# Design review: a nanobody against an Mth938-like protein

The nanobody covered a helical stretch of its target, an Mth938-like domain-containing protein from Pseudomonadota, along with parts of the neighbouring strands. This surface mixed small hydrophobic patches with polar and charged side chains.

Target sequence: MGMQITQHKPDTPFVIRGYDERSVRLPERELTASFILSAEQLIEDWPPRQVTDLTLDSLAPVFERQPEVVILATGARAIFPRAQLRAEFGSRGIGLEVMAIGAACRTFNVLVSEGRRAVIAVLFP

Starting nanobody: QVQLQESGGGLVQAGGSLRLSCAASGNIDDIFITGWYRQAPGKERELVASIINIGLTRYADSVKGRFTISRDNAKNTVYLQMNSLKPEDTAVYYCAAGDDGLGGTLGLPEKGVKYWGQGTQVTVSS

Modelled complex:
Amino acid sequence: MGMQITQHKPDTPFVIRGYDERSVRLPERELTASFILSAEQLIEDWPPRQVTDLTLDSLAPVFERQPEVVILATGARAIFPRAQLRAEFGSRGIGLEVMAIGAACRTFNVLVSEGRRAVIAVLFP
Amino acid sequence: QVQLQESGGGLVQAGGSLRLSCAASGNIDDIFITGWYRQAPGKERELVASIINIGLTRYADSVKGRFTISRDNAKNTVYLQMNSLKPEDTAVYYCAAGDDGLGGTLGLPEKGVKYWGQGTQVTVSS
Repeated sequence: MGMQITQHKPDTPFVIRGYDERSVRLPERELTASFILSAEQLIEDWPPRQVTDLTLDSLAPVFERQPEVVILATGARAIFPRAQLRAEFGSRGIGLEVMAIGAACRTFNVLVSEGRRAVIAVLFP
Repeated sequence: QVQLQESGGGLVQAGGSLRLSCAASGNIDDIFITGWYRQAPGKERELVASIINIGLTRYADSVKGRFTISRDNAKNTVYLQMNSLKPEDTAVYYCAAGDDGLGGTLGLPEKGVKYWGQGTQVTVSS
């Protein structure tokens, strides 16, 4: 597996500082490949590159965080996963929100600031 | 460009209810927070309620428990259900949309408003 996991310092949650169509900026780094982020943890080099690449196996790191809600950023516009995969979020009591990258980044920062257990998963080609 | 079309204002007796609607069209990916402002004659405009795309909301203290903001993503429409209306709720109500950037706030400060509706009058009689 090519994923890297970075734990955040306890007193400074991860927040998103910027974005464009090909990158997301965190404090002290820039992410250009698909990733999974929570307030405490960053998983880099997440293998999926588009919505159709998603599987239960590729989503395992997301589910392991036991989030209240997952924000899935699918690039320039919302592209929804297949119904079977969406149902897996529901069966686990996890909200799934699918949106373009800008809305996703803003939503993640709001959820973190409100103390909610949120995960953002960003797909880059 | 986003266009906001308000509806639902009118005259109502104290204790009554109204539902305002704000339908958004155009480049709706350009907005993150939608809210309702109101302005009574001679008063400053104030944020009444706001909602983000996933349904988290914030309310002014003066309307908590009486007003409910909600959204219908399929119609790109935000609603303000106003119950237990009081004469002091009389104002022009404006739909407003924008964002606070990546600041992580649930509010919609006036300088963060990118798009305003034309306003709809709500009048609550005694």

The structures were computer-generated, and all effects on binding were predicted from them rather than measured. Numbering is sequential along each chain and follows no antibody scheme.

All three binding loops of the starting nanobody met the target. In CDR1, F32 lay against target R106, T107 and V110. In CDR2, I52 touched target V110, N53 hydrogen-bonded to target T107, and I54 rested on target E97, T107 and L111. In CDR3, D99 formed a salt bridge with target R106, L102 sat between the helix and a strand, and G104 made a backbone hydrogen bond to target S113.

A script chose the edits. Each mutant was made from the best design up to that point, called the parent sequence, and compared with it.

## CDR3 away from the target

The edits D100→N and G112→K were predicted to stabilize the complex. Neither binder position had a steady contact with the target before or after. The pair removed a negative charge and added a positive one, which might have altered the loop's shape or its long-range electrostatics, but the contacts did not explain the gain. Both edits were carried forward, their separate effects unknown.

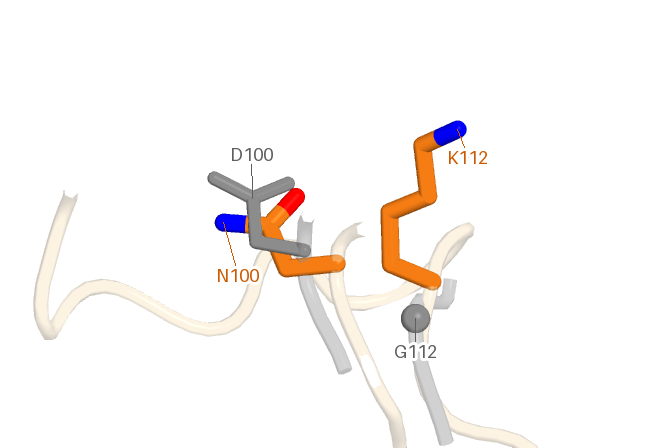
Binder edits D100→N and G112→K, with old side chains in gray and new ones in orange; target residues, blue in close-ups, are too distant to appear here. The close-ups each come from a single predicted structure, whose polar contacts are dashed; a bond that most other predictions lack is treated as absent in the text.

Judged against the new parent sequence, the E110→R mutant's modelled hold on the target was neither firmer nor looser. Neither the glutamate nor the arginine kept in touch with the target, and the edit was dropped. Adding positive charge to CDR3 was evidently not enough in itself to help.

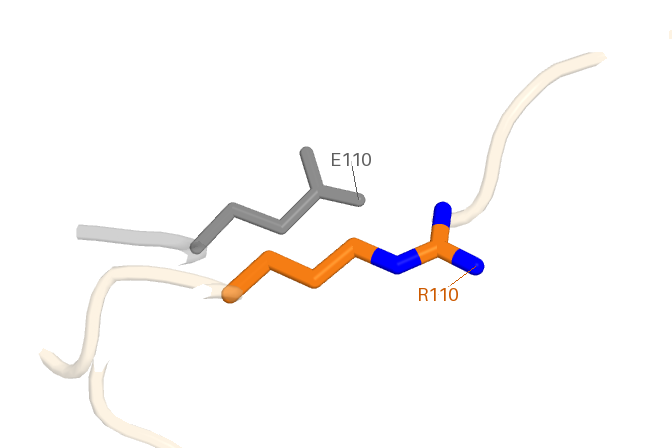
Binder edit E110→R, with no target residue near enough to draw.

## The helix face around target T107, V110 and E114

For F32→Y with L106→H, binding was expected to fall sharply. In the parent sequence, binder F32 and L106 both lay against target V110, with L106 also reaching target E114. The mutant could not be placed reliably on the target, so its contacts were unknown. Both edits put polar groups on hydrophobic contact sites, where burying them may have been costly. The parent sequence was kept.

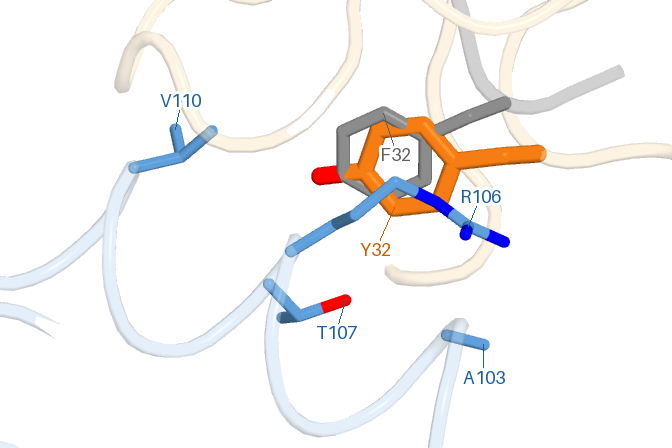
Binder edit F32→Y beside target A103, R106, T107 and V110.

Predicted affinity following I54→V and L106→G decreased greatly relative to the parent sequence. Binder V54 still met target E97, T107 and L111, as the isoleucine had. Binder G106, however, only grazed target V110 and no longer reached E114, while binder L56 shifted from target L111 to E114. Losing the leucine side chain was the most visible change and a plausible cause, although the shorter valine could also have contributed.

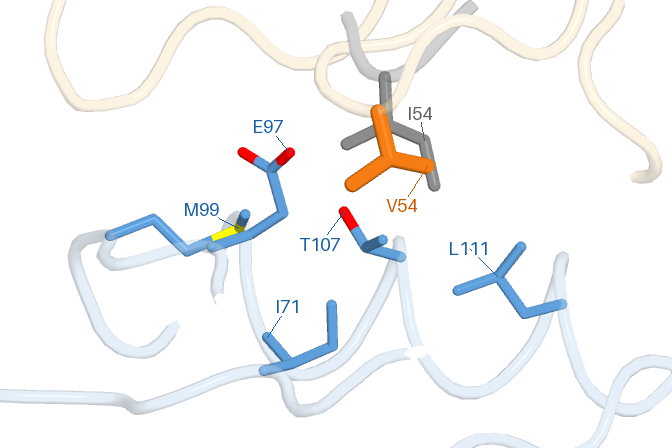
Binder edit I54→V among target I71, E97, M99, T107 and L111.

The mutant carrying N53→E and R58→Y was set against the parent sequence, and its computed binding was indistinguishable. Binder N53, hydrogen-bonded in the starting design, by now only brushed target M99 and T107, and the glutamate made no lasting contact. Binder position 58 made none as either arginine or tyrosine. These CDR2 positions apparently had little to lose, and neither edit was kept.

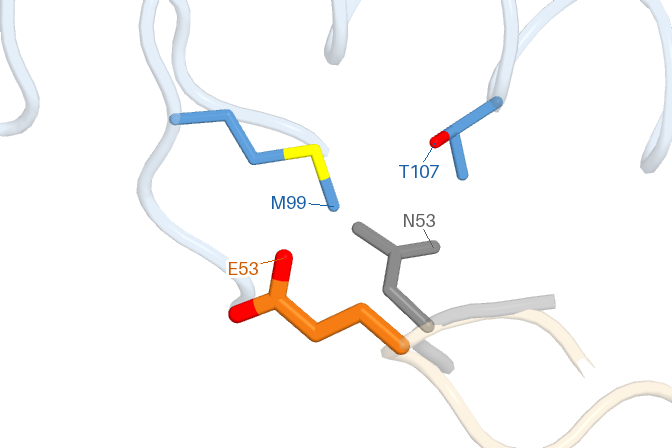
Binder edit N53→E near target M99 and T107.

Together, L56→K and L106→I were predicted to destabilize the complex. Binder K56 preserved the leucine's contact with target L111 and added a salt bridge to target E114, but it also came close to the positive charge of target R116. Binder I106 only skimmed target V110 and E114, where leucine had fitted snugly. Repulsion, a poorer fit of the β-branched isoleucine, or both may have outweighed the new salt bridge.

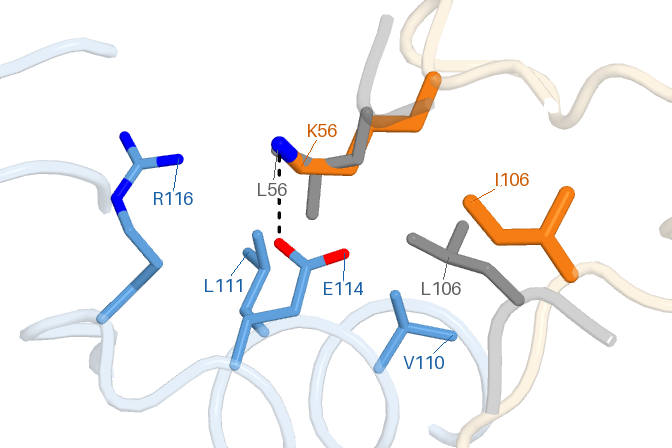
Binder edits L56→K and L106→I with target V110, L111, E114 and R116.

## CDR3 along the helix and the adjoining strand

With G104→R and L106→Y, the modelled hold on the target was far looser than that of the parent sequence. Binder R104 kept the backbone hydrogen bond to target S113 and lay against target V15 and S113, and binder Y106 still covered target V110 and E114. Elsewhere, binder I52 lost target V110 and binder L102 lost target I16. The bulkier side chains may have made their own contacts at the expense of the surrounding fit.

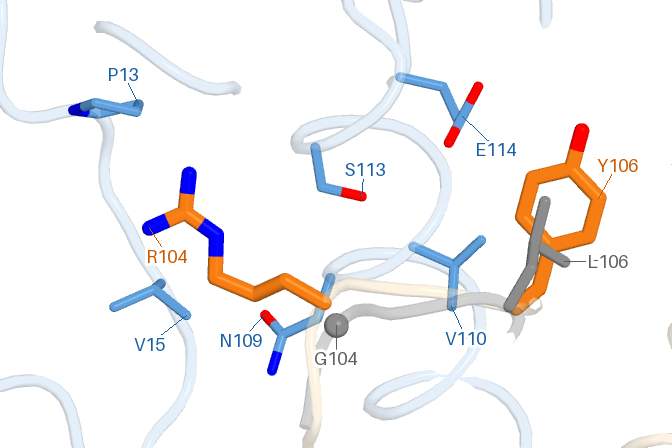
Binder edits G104→R and L106→Y with target P13, V15, N109, V110, S113 and E114.

Binding was expected to fall steeply for F32→H with L102→D. In the parent sequence, binder L102 nestled among target I16, R17, G18, Y19, C105 and R106 and made a backbone hydrogen bond to target N109. No dependable arrangement emerged for the mutant. Aspartate would probably be costly to bury in the leucine's niche, even with arginines nearby, but histidine also made binder position 32 more polar, so the loss could not be assigned to one edit.

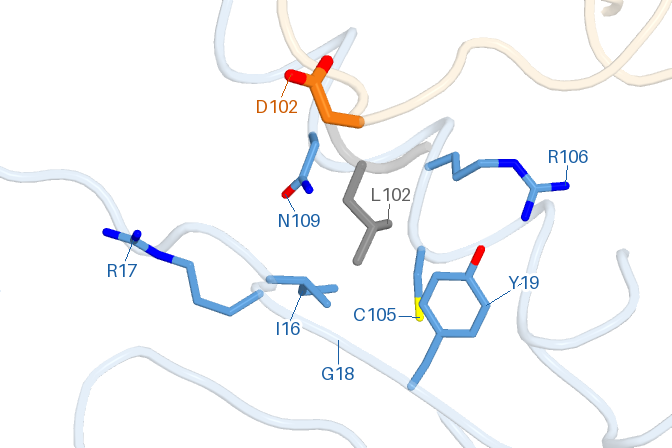
Binder edit L102→D among target I16, R17, G18, Y19, C105, R106 and N109.

Following the single edit G103→T, predicted affinity increased over the parent sequence. Neither residue held a steady contact with the target, so the contacts offered no explanation. Threonine allows fewer backbone conformations than glycine, and it may have steadied the loop between binder L102 and G104, both of which did engage the target. T103 joined the parent sequence.

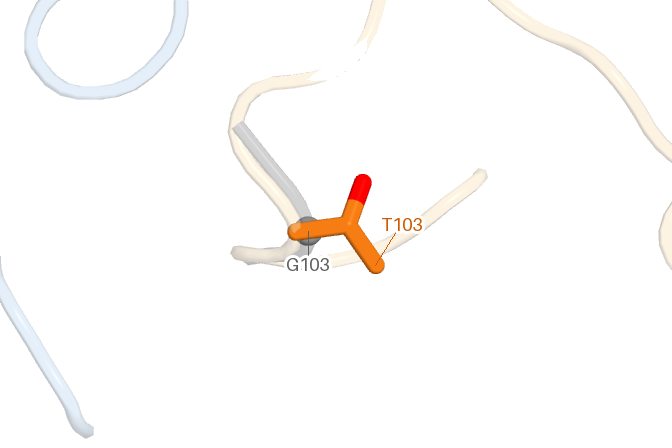
Binder edit G103→T, with no target residue within drawing distance.

Set against this updated parent sequence, the mutant with G104→N and L106→V was far inferior in computed binding. The edits fell on the binder glycine bonded to target S113 and the leucine covering target V110 and E114. The mutant's placement was too uncertain to show what became of those contacts. Asparagine may have disturbed the loop's path, and valine may have been too short to stand in for leucine.

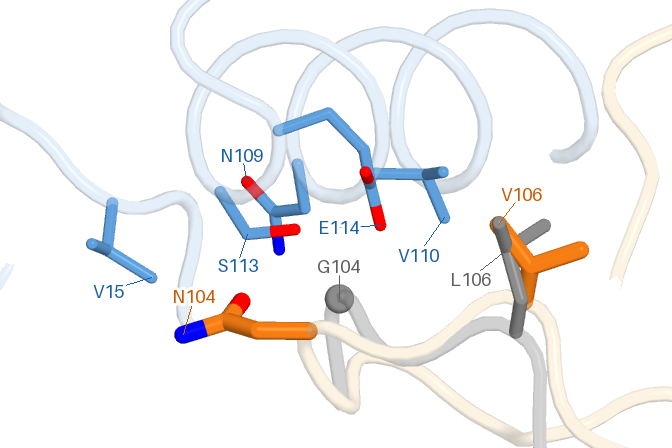
Binder edits G104→N and L106→V with target V15, N109, V110, S113 and E114.

The edit K111→S left the predicted stability of the complex essentially unchanged and was not adopted. Binder position 111 had no persistent target contact with either side chain. Binder L106 did lose its contact with target E114, which suggested that this part of the leucine's footprint could be given up at little cost.

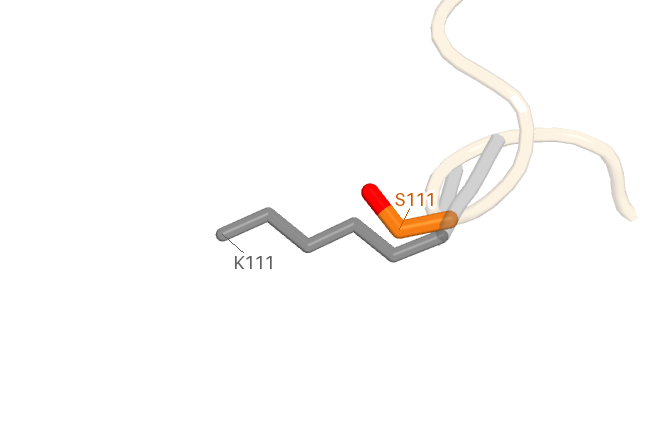
Binder edit K111→S, with no target residue close enough to show.

## Binder loops facing target R106 through S113

Judged against the parent sequence, the mutant with F32→Q and G104→Q had a much looser modelled hold. Binder Q32 touched target R106 and hydrogen-bonded to its backbone, but gave up the ring's contacts with target T107 and V110. Binder Q104 lost the backbone hydrogen bond and only brushed target N109, V110 and S113. Binder I52 also left target V110, while binder L56 gained target E114. The new contacts apparently could not make up for thinner coverage of the helix.

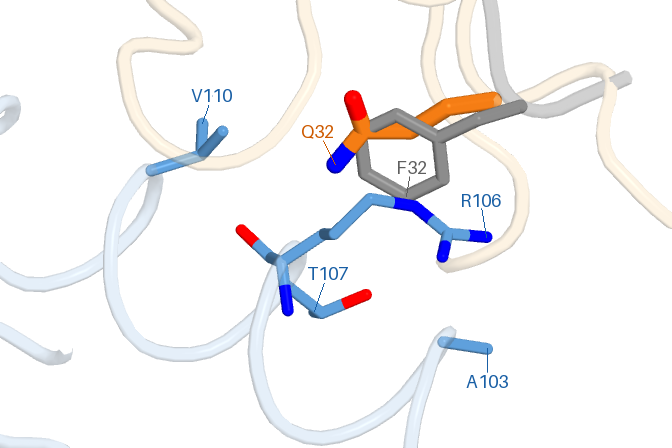
Binder edit F32→Q beside target A103, R106, T107 and V110.

For G104→S alone, binding was expected to fall by a wide margin. The backbone hydrogen bond to target S113 survived, and binder R58 even gained a salt bridge with target E114, so the contacts did not account for the loss. Because this mutant isolated binder position 104, it gave the clearest evidence that glycine mattered there. The loop may have needed backbone angles or a close approach that glycine best allows, an inference consistent with the arginine, asparagine and glutamine mutants.

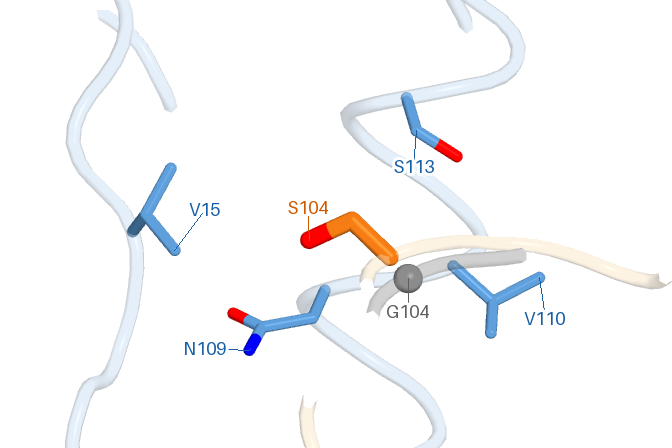
Binder edit G104→S near target V15, N109, V110 and S113.

Predicted affinity after F32→S and G104→Q decreased greatly, with the parent sequence as reference. The mutant yielded no trustworthy bound structure. Serine was probably too small to span target R106, T107 and V110 as the binder's phenylalanine had. However, replacing binder G104, the partner of target S113, might by itself have caused a loss of this size.

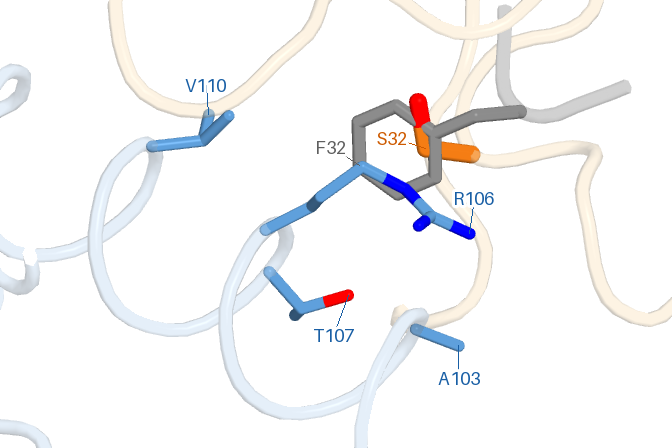
Binder edit F32→S with target A103, R106, T107 and V110.

When the mutant with T57→A and T105→S was set against the parent sequence, its computed binding was superior. Binder position 57 had no steady target contact in either form, and binder position 105 only grazed target V110 before and after. Trimming two β-branched side chains may have eased the conformations of CDR2 or CDR3, but the contacts revealed no cause and neither edit was tested alone. Both were carried forward.

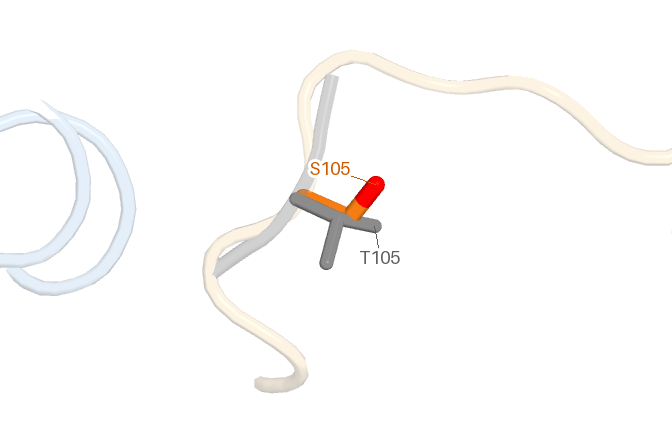
Binder edit T105→S, with no target residue near enough to be included.

The edits I54→R and L102→F were predicted to destabilize the complex severely. In the parent sequence, binder I54 rested on target E97, T107 and L111, and binder L102 occupied the niche between helix and strand. The mutant could not be positioned with confidence. Arginine might in principle have paired with target E97, but it brought bulk and charge to a site held by a hydrophobic residue, and phenylalanine may have been too large for the niche. Neither edit was kept.

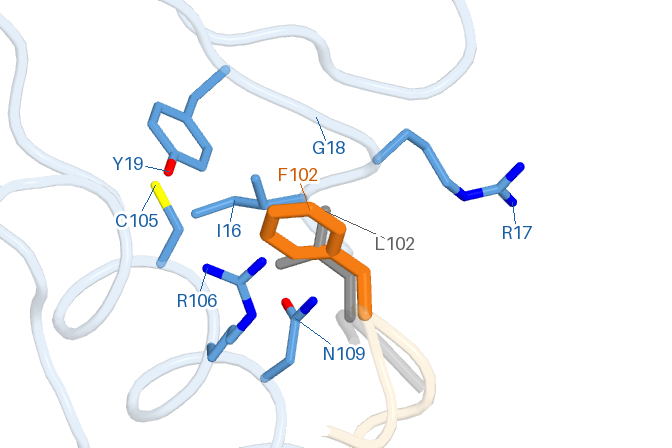
Binder edit L102→F among target I16, R17, G18, Y19, C105, R106 and N109.

## The interface as a whole

The best design carried D100→N, G112→K, G103→T, T57→A and T105→S. Its predicted binding was far better than that of the starting nanobody, and its interface was modelled with confidence.

Final nanobody: QVQLQESGGGLVQAGGSLRLSCAASGNIDDIFITGWYRQAPGKERELVASIINIGLARYADSVKGRFTISRDNAKNTVYLQMNSLKPEDTAVYYCAAGDNGLTGSLGLPEKKVKYWGQGTQVTVSS

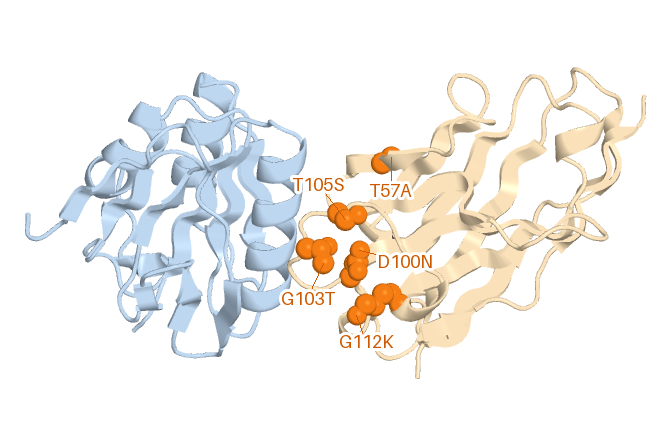
The whole final complex, with the target in pale blue, the binder in pale orange and the side chains that differ from the start as orange spheres.

The predictions favored hydrophobic coverage of the target helix and its flanks. That meant binder F32 over target R106, T107 and V110, binder L102 between helix and strand, and binder L106 against target V110. Aliphatic I52, I54 and L56 in CDR2 extended the coverage across target V110 and L111. Binder D99, which was never edited, supplied a salt bridge to target R106, and binder G104 supplied a backbone hydrogen bond to target S113.

The case for glycine at binder position 104 was the firmest, since even serine alone brought a large predicted loss. Every mutant that changed binder F32, I54, L56, L102 or L106 also fared worse, though always with a second edit present. All the gains came from positions with little or no target contact, although not every edit of that kind helped.

The predictions therefore favored keeping the central contacts and varying the loop residues around them. They weighed against any side chain at binder position 104, against making the hydrophobic contact residues polar, charged or differently shaped, and against treating a new salt bridge or hydrogen bond as sufficient evidence of a better design.